The starting design was an 88-residue minibinder against bcl-2-like protein 15 from Apodinae, and it lay against the target mainly through its second and third helices. All structures were predicted, and the binding changes came from computational scoring of those interfaces, with nothing measured.

Target sequence: MTTFEKQTECVVEALFSDLFSEDETQCRSLETDCGGPAQAASEPPPAFDPVLVASRLRRMGDQCNLDFERVSSKDLAEVLEGKMEKFEAAVGSLSSTWSAQNPEMAYEIAFLSVSVKLIMHVAKKIPAMVHPHQLIQVINGNPQVRSYIEARGGWENLEN

Starting binder sequence: QNLSKAEKKRRLSENIVRAERRVEIFEARRAAGESSVSASDLAILEEMRHEAKIDAIEAIKVYDDDSPEQDATIHAYSDLYARIEALQ

Co-folded model of the target and the binder:
């Protein structure tokens, strides 16, 4: 059974593959490592598809309408310097703002949307220097997000 | 200590030219058929990659946010970083 944190890694890596593969023909083939070889377990279809969850995260980030002029280039520099605490604080502040503007939205959804939007902004500015671990650390460092996702049956139920 | 922004921008432009020439040397060696990279060459490439990152951080701080000059300079260092990484 995959832990939440492991699933976060799979989802974020799928998101980054999607963000950077527009010019590439593909992520190559797809090694279906889990070809589910015939486990006679007769389990239902896989409940967890990181590519599908990543596409939902991307849409959530795209729908975040925060004014990114409020995210300074100095926040970008702090990410590159490894000052993740300052980046996490910026995510928290923007998430509170986004949540306040959308009172019917759960805070944890606002947090995910802002986190993805900010990483997409960083990736646009400095594509070679952004890494999945930066977003993985932001998400897995937030126990409220984990509790929210797990209470709803896991990542696969995100924004169904 | 507090060099002018114009002086820092000039140094960043000069550093791009210098870094491009160093990267081109390694790229030419690979194009000429060298199949492996020595441990000392890997250390040099790692230093070059680190320098490109440090200079990108400086460019973010020195240029006006979202200016065309900031974008061009940051993308140049991002490109250098990727080219160095491909050599490792």
């Amino acid at each position: 059974m995959t832990t939440f944190e492991k699933q976060t890694e799979c989802v974020v890596e799928a998101l980054f593959s999607d963000l950077f593969s527009e010019d590439e023909t593909q992520c190559r083939s797809l090694e279906t490592d889990c070809g589910g070889p015939a486990q006679a377990a007769s389990e239902p279809p896989p409940a967890f598809d990181p590519v599908l969850v990543a596409s939902r995260l991307r849409r959530m980030g795209d729908q975040c309408n925060l004014d990114f002029e409020r995210v300074s280039s100095k926040d970008l520099a702090e990410v590159l310097e490894g000052k993740m605490e300052k980046f996490e604080a910026a995510v928290g502040s923007l998430s509170s703002t986004w949540s306040a503007q959308n009172p019917e939205m759960a805070y944890e959804i606002a947090f995910l949307s802002v986190s993805v939007k900010l990483i997409m902004h960083v990736a646009k500015k400095i594509p070679a220097m952004v890494h999945p671990h930066q977003l993985i650390q932001v998400i897995n460092g937030n126990p409220q997000v984990r509790s929210y996702i797990e209470a709803r049956g896991g990542w696969e139920n995100l924004e169904n | 200590q507090n060099l002018s922004k114009a002086e820092k921008k000039r140094r960043l432009s000069e550093n791009i030219v210098r870094a491009e020439r160093r990267v081109e040397i390694f790229e030419a060696r690979r194009a000429a058929g060298e199949s492996s990279v020595s441990a000392s060459d890997l250390a040099i490439l790692e230093e070059m990659r680190h320098e490109a990152k440090i200079d990108a951080i400086e460019a973010i701080k020195v240029y006006d946010d979202d200016s065309p000059e900031q974008d061009a300079t940051i993308h140049a260092y991002s490109d250098l970083y990727a080219r160095i990484e491909a050599l490792q």

On the binder's second helix, Lys53, Ala56, Ile57, Ile60 and Lys61 covered target residues Ser73, Ala77, Leu80, Glu81 and Met129. In the following loop, Asp65 hydrogen-bonded to target Ser73, while Asp66 joined Asp71 of the third helix in pairing with target Lys125. Further along, binder Ile74, Ser78 and Tyr81 rested against target Ile126, Ala128 and Met129. Each candidate was made from the best design so far, the incumbent, and compared with it.

## Candidate 1

Lys53Glu, Ala56Leu and Tyr77Ile were introduced together. Lys53 had hydrogen-bonded to the backbone of target Leu80 and touched Leu80 and Met129. Ala56 had also rested on Met129, which Tyr77 only grazed. The combination was expected to hurt binding and was discarded. No reliable pose emerged. The charge reversal near target Glu81 or added bulk against Met129 may have contributed, but the effects could not be separated.

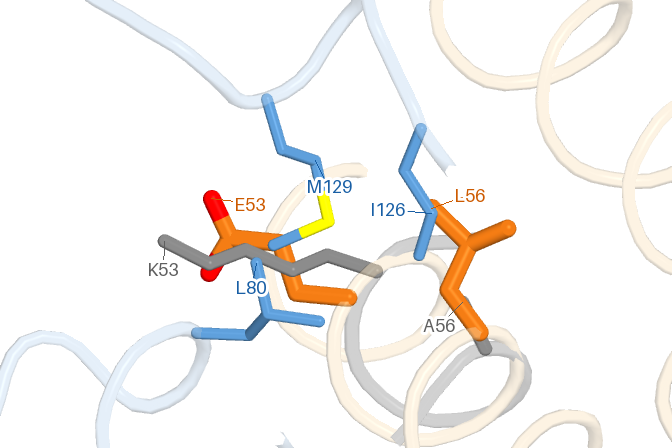
Ala56Leu and Lys53Glu are shown with target Leu80, Ile126 and Met129, with old side chains in gray, new ones in orange and target residues in blue. Here and below, any dashes link polar atoms that lie close in one sampled model; the text goes by what most predictions agree on, which may be fewer bonds.

## Candidate 2

Val37Pro altered a binder loop residue with no consistent target contact. Predicted binding was essentially unchanged, and the starting design remained the incumbent. Proline made no lasting contact either, so any stiffening of this loop apparently mattered little.

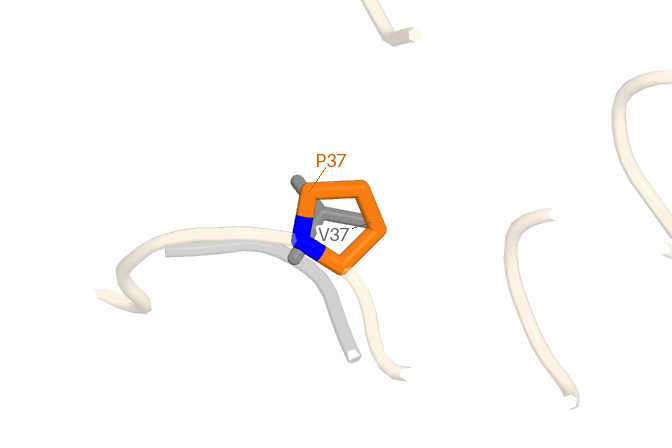
Val37Pro is shown, with no target residue near enough to draw.

## Candidate 3

His50Arg replaced a second-helix residue that did not regularly reach the target. The mutation was expected neither to help nor to hurt, and was set aside. In this pose, the longer, positively charged arginine found no steady partner.

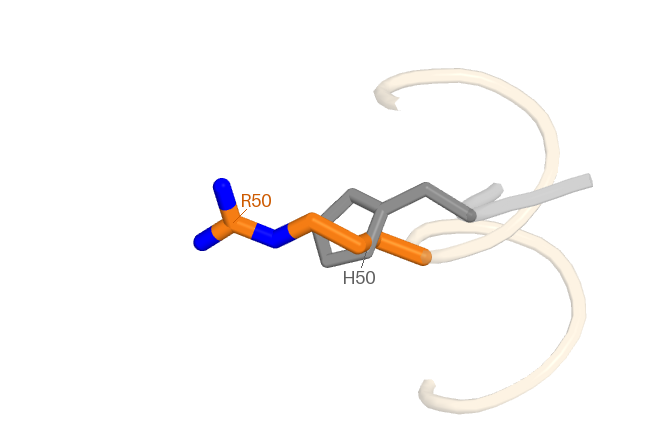
His50Arg appears without target residues, as none lay close enough.

## Candidate 4

Tyr81Phe removed the hydroxyl from a third-helix ring that lay against target Ala128 and Met129. This was expected to hurt binding severely, and tyrosine was retained. The variant could not be placed with confidence. No hydrogen bond had been identified for the hydroxyl, so the contacts left the size of the loss unexplained.

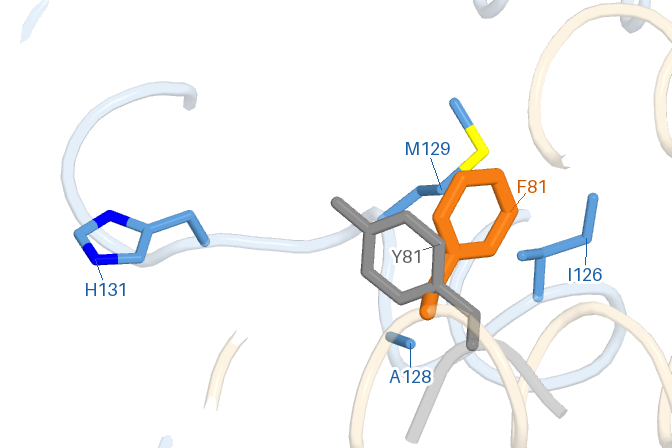
Tyr81Phe is shown beside target Ile126, Ala128, Met129 and His131.

## Candidate 5

Ile74Leu changed a third-helix residue that rested on target Ile126. The mutation was expected to help, and this candidate became the incumbent. Leu74 lay against target Lys125 instead. Elsewhere, binder Lys61 lost contact with target Ala77, and binder Asp66 approached the similarly charged target Glu69. Leucine branches farther from the backbone and generally suits helices better than isoleucine, which may have offset these apparent drawbacks.

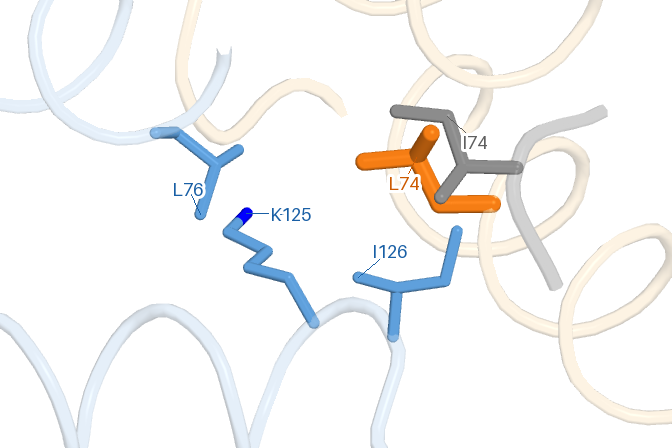
Ile74Leu is shown with target Leu76, Lys125 and Ile126.

## Candidate 6

Ile54Phe placed an aromatic ring on the second helix, where isoleucine had made no steady target contact. Predicted binding stayed about level, so the incumbent stood. The phenylalanine likewise failed to engage the target, which probably explained the lack of effect.

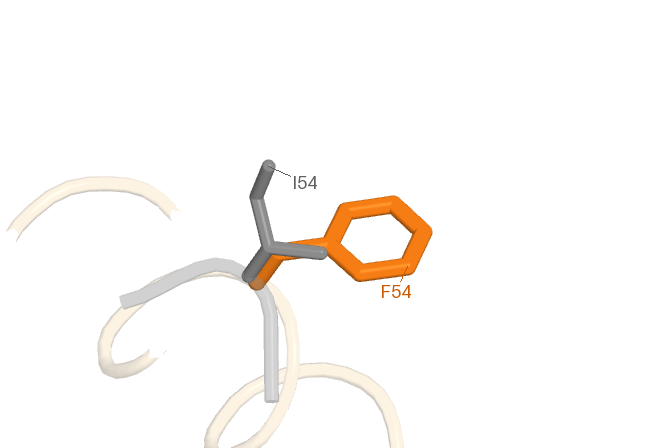
Ile54Phe is shown, with the target too distant to be drawn.

## Candidate 7

This candidate combined Ile54Phe, Lys61Phe and Ser78Asp. Ile54 had no regular target contact, and Lys61 formed a salt bridge with target Glu81. Ser78 touched target Ile126 and Pro127 and hydrogen-bonded to the Ala128 backbone. Together the mutations were expected to help, and all three were carried forward.

The pose shifted. Phe61 settled against target Phe68, Val71, Ser73 and Leu76, and Phe54 reached target Ala77 and Glu78. Asp78 kept the serine's contacts and also packed against Ala128. Binder Lys53 now paired with target Glu81, and binder Ala56 met target Ile126. Meanwhile, target Ser73 lost its contacts with binder Ile60 and Asp65, and target Glu81 its contact with binder Ile57. Covering a largely hydrophobic patch was a plausible source of the gain, although this candidate alone could not credit any single mutation.

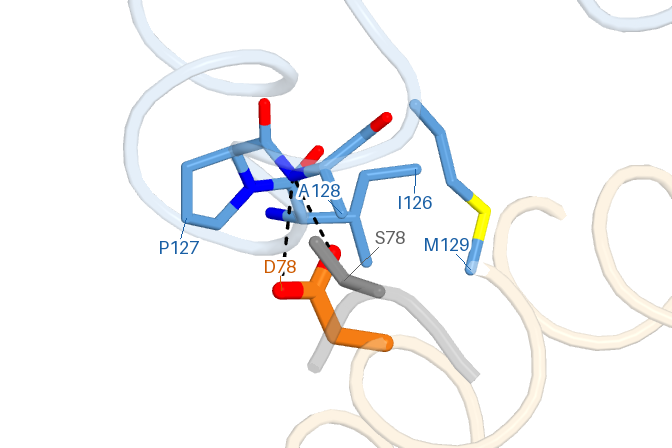
Ser78Asp is shown with target Ile126, Pro127, Ala128 and Met129.

## Candidate 8

Gln70Tyr replaced a third-helix glutamine that hydrogen-bonded to target Lys125. A large loss of binding was predicted, and the mutation was rejected. No dependable pose was found. A bulky, rigid ring may have been unable to reproduce the flexible amide's bond to the lysine.

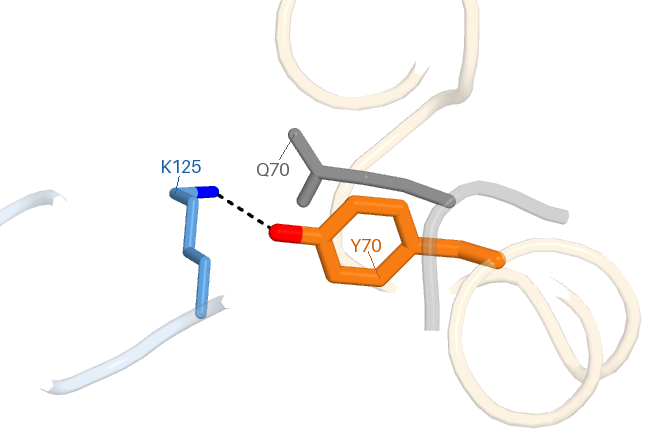
Gln70Tyr is shown next to target Lys125.

## Candidate 9

Ile60Arg put a charge on the second helix where isoleucine had packed against target Val122, Lys125 and Ile126. It was expected to hurt badly, and the incumbent was kept. The binder adopted a different pose, with Arg60 touching target Arg70 and hydrogen-bonding to its backbone. The original site, hydrophobic and bordered by a lysine, probably could not accommodate a long, positive side chain.

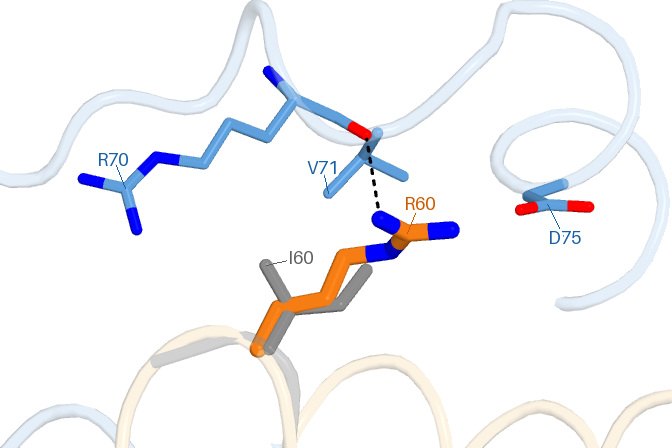
Ile60Arg is shown with target Arg70, Val71 and Asp75, the old binder overlaid on the new pose.

## Candidate 10

His50Arg was tested again, now in an incumbent whose His50 touched target Glu81. It was expected to help and was adopted. Arg50 formed a salt bridge with target Glu78. The pose shift in candidate 7 had apparently brought this position within reach of the acidic surface, giving arginine the partner it had lacked in candidate 3.

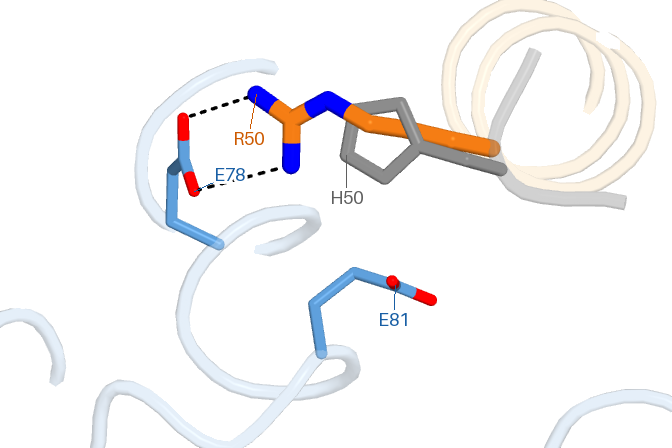
His50Arg is shown with target Glu78 and Glu81.

## Candidate 11

Phe54Met exchanged the ring lying on target Ala77 and Glu78 for a flexible chain. The exchange was expected to hurt, so phenylalanine stayed. Met54 touched target Gly82 instead, and the salt bridges from binder Arg49 to target Glu81 and binder Arg50 to target Glu78 disappeared. One like-charge approach, binder Glu46 to target Glu81, gave way to another, binder Asp64 to target Glu69. In the shifted pose, the ring may have helped hold the neighboring arginines against their partners.

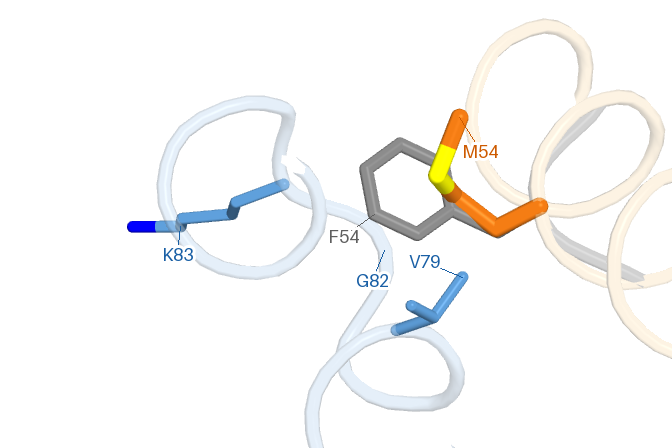
Phe54Met is shown with target Val79, Gly82 and Lys83, the old binder superimposed on the new pose.

## Candidate 12

Ala72Arg changed a third-helix residue with no stable target contact. This mutation was expected to help, and it entered the incumbent. Arg72 made no stable contact either, so the interface offered no direct explanation. An effect on the binder's own helix or overall charge was possible.

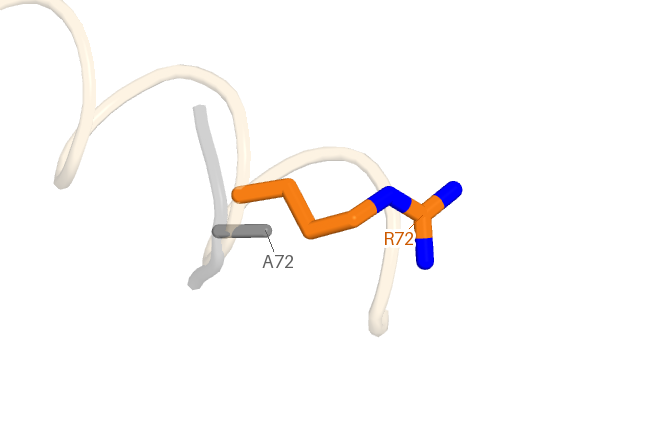
Ala72Arg is shown, with no target residue within drawing range.

## Candidate 13

Arg49Tyr replaced a second-helix arginine that formed a salt bridge with target Glu81. Predicted binding fell sharply, and the candidate was dropped. Its pose could not be established with confidence. Neutral tyrosine could not supply the ion pair, and its loss may also have exposed repulsion between binder Glu46 and target Glu81.

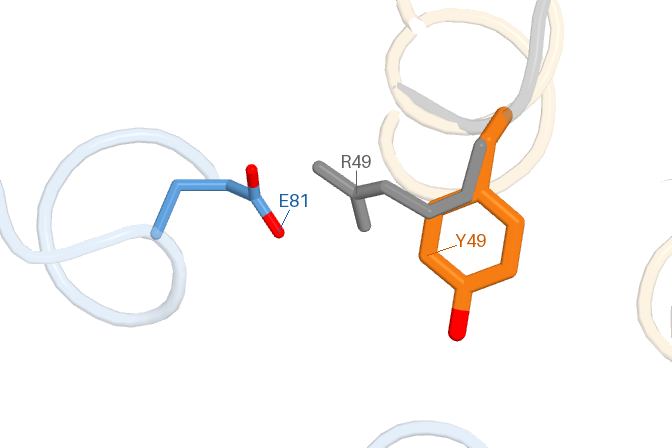
Arg49Tyr is shown with target Glu81, the variant overlaid on the earlier design's pose.

## Candidate 14

Ile57Leu altered a second-helix residue that sat against target Ser73 and Ala77. It was expected to hurt and was not kept. Leu57 reached a broader surface, comprising target Leu76, Ala77, Leu80, Val122 and Ile126, but binder Lys53 lost its hydrogen bond to the target Met129 backbone. The different branching may have disturbed the neighboring fit enough to outweigh the added packing.

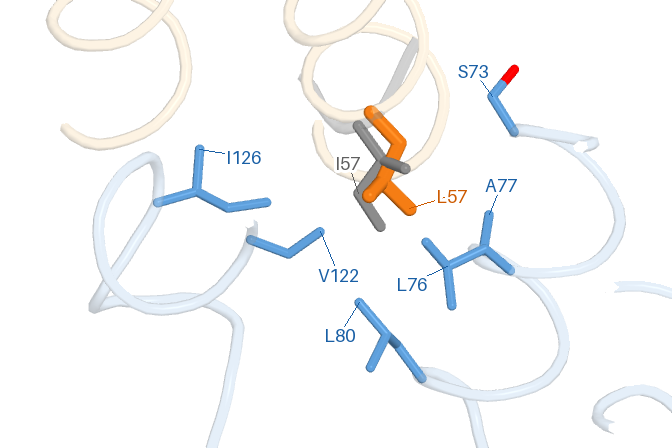
Ile57Leu is shown among target Ser73, Leu76, Ala77, Leu80, Val122 and Ile126.

## Candidate 15

Phe61Lys restored the starting residue where phenylalanine had nestled among target Phe68, Val71, Leu76, Leu118 and Val122. The reversal was expected to hurt greatly, and the incumbent remained. The pose shifted, with Lys61 again pairing with target Glu81. Binder Ile57 returned to target Leu80 and Glu81, and binder Ile60 to target Ser73. Binder Lys5 and Arg49 lost their salt bridges to target Glu69 and Glu81, respectively. This single mutation suggested that Phe61 anchored the newer pose through hydrophobic packing that lysine could not replace.

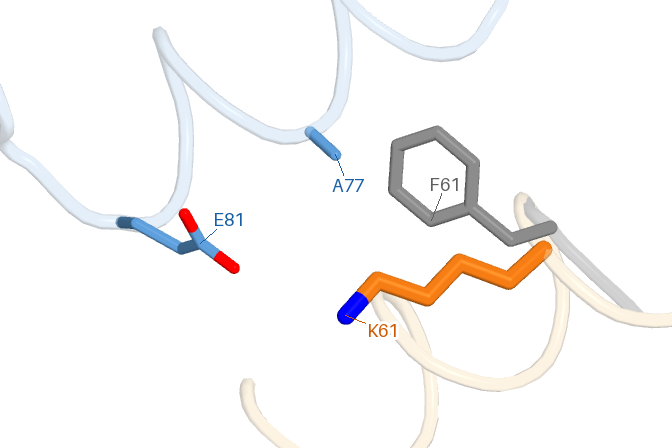
Phe61Lys is shown with target Ala77 and Glu81, the old binder laid over the new pose.

## Final design and target preferences

The best design was candidate 12, carrying His50Arg, Ile54Phe, Lys61Phe, Ala72Arg, Ile74Leu and Ser78Asp. It was expected to bind far better than the start, and its interface was predicted with confidence.

Final binder sequence: QNLSKAEKKRRLSENIVRAERRVEIFEARRAAGESSVSASDLAILEEMRREAKFDAIEAIFVYDDDSPEQDRTLHAYDDLYARIEALQ

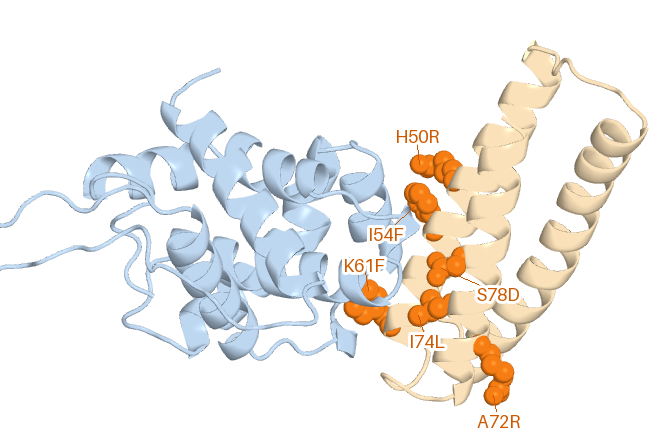
The final complex is shown with the target in pale blue, the binder in pale orange and side chains that differ from the start as orange spheres.

The predictions favored a hydrophobic center on the binder's second helix. Phe61 occupied the patch around target Phe68, Val71, Leu76, Leu118 and Val122, with Ile60 beside it on target Val122 and Ile126. Over target Ala77, isoleucine was preferred to leucine at binder position 57, and phenylalanine to methionine at 54.

Around this center, the predictions favored complementary charges. Binder Arg49, Arg50 and Lys53 met target Glu78 and Glu81, and binder Lys5 met target Glu69. Target Lys125 was served by binder Asp65, Asp66 and Gln70, with Leu74 packed alongside, while binder Tyr81 covered target Met129. Arg72 was favored without an evident contact, and Asp78 was never tested alone.

The changes to avoid in the binder, by these predictions, were a positive charge at 60 or 61, tyrosine in place of Arg49 or Gln70, loss of the Tyr81 hydroxyl, and the combination of Lys53Glu, Ala56Leu and Tyr77Ile.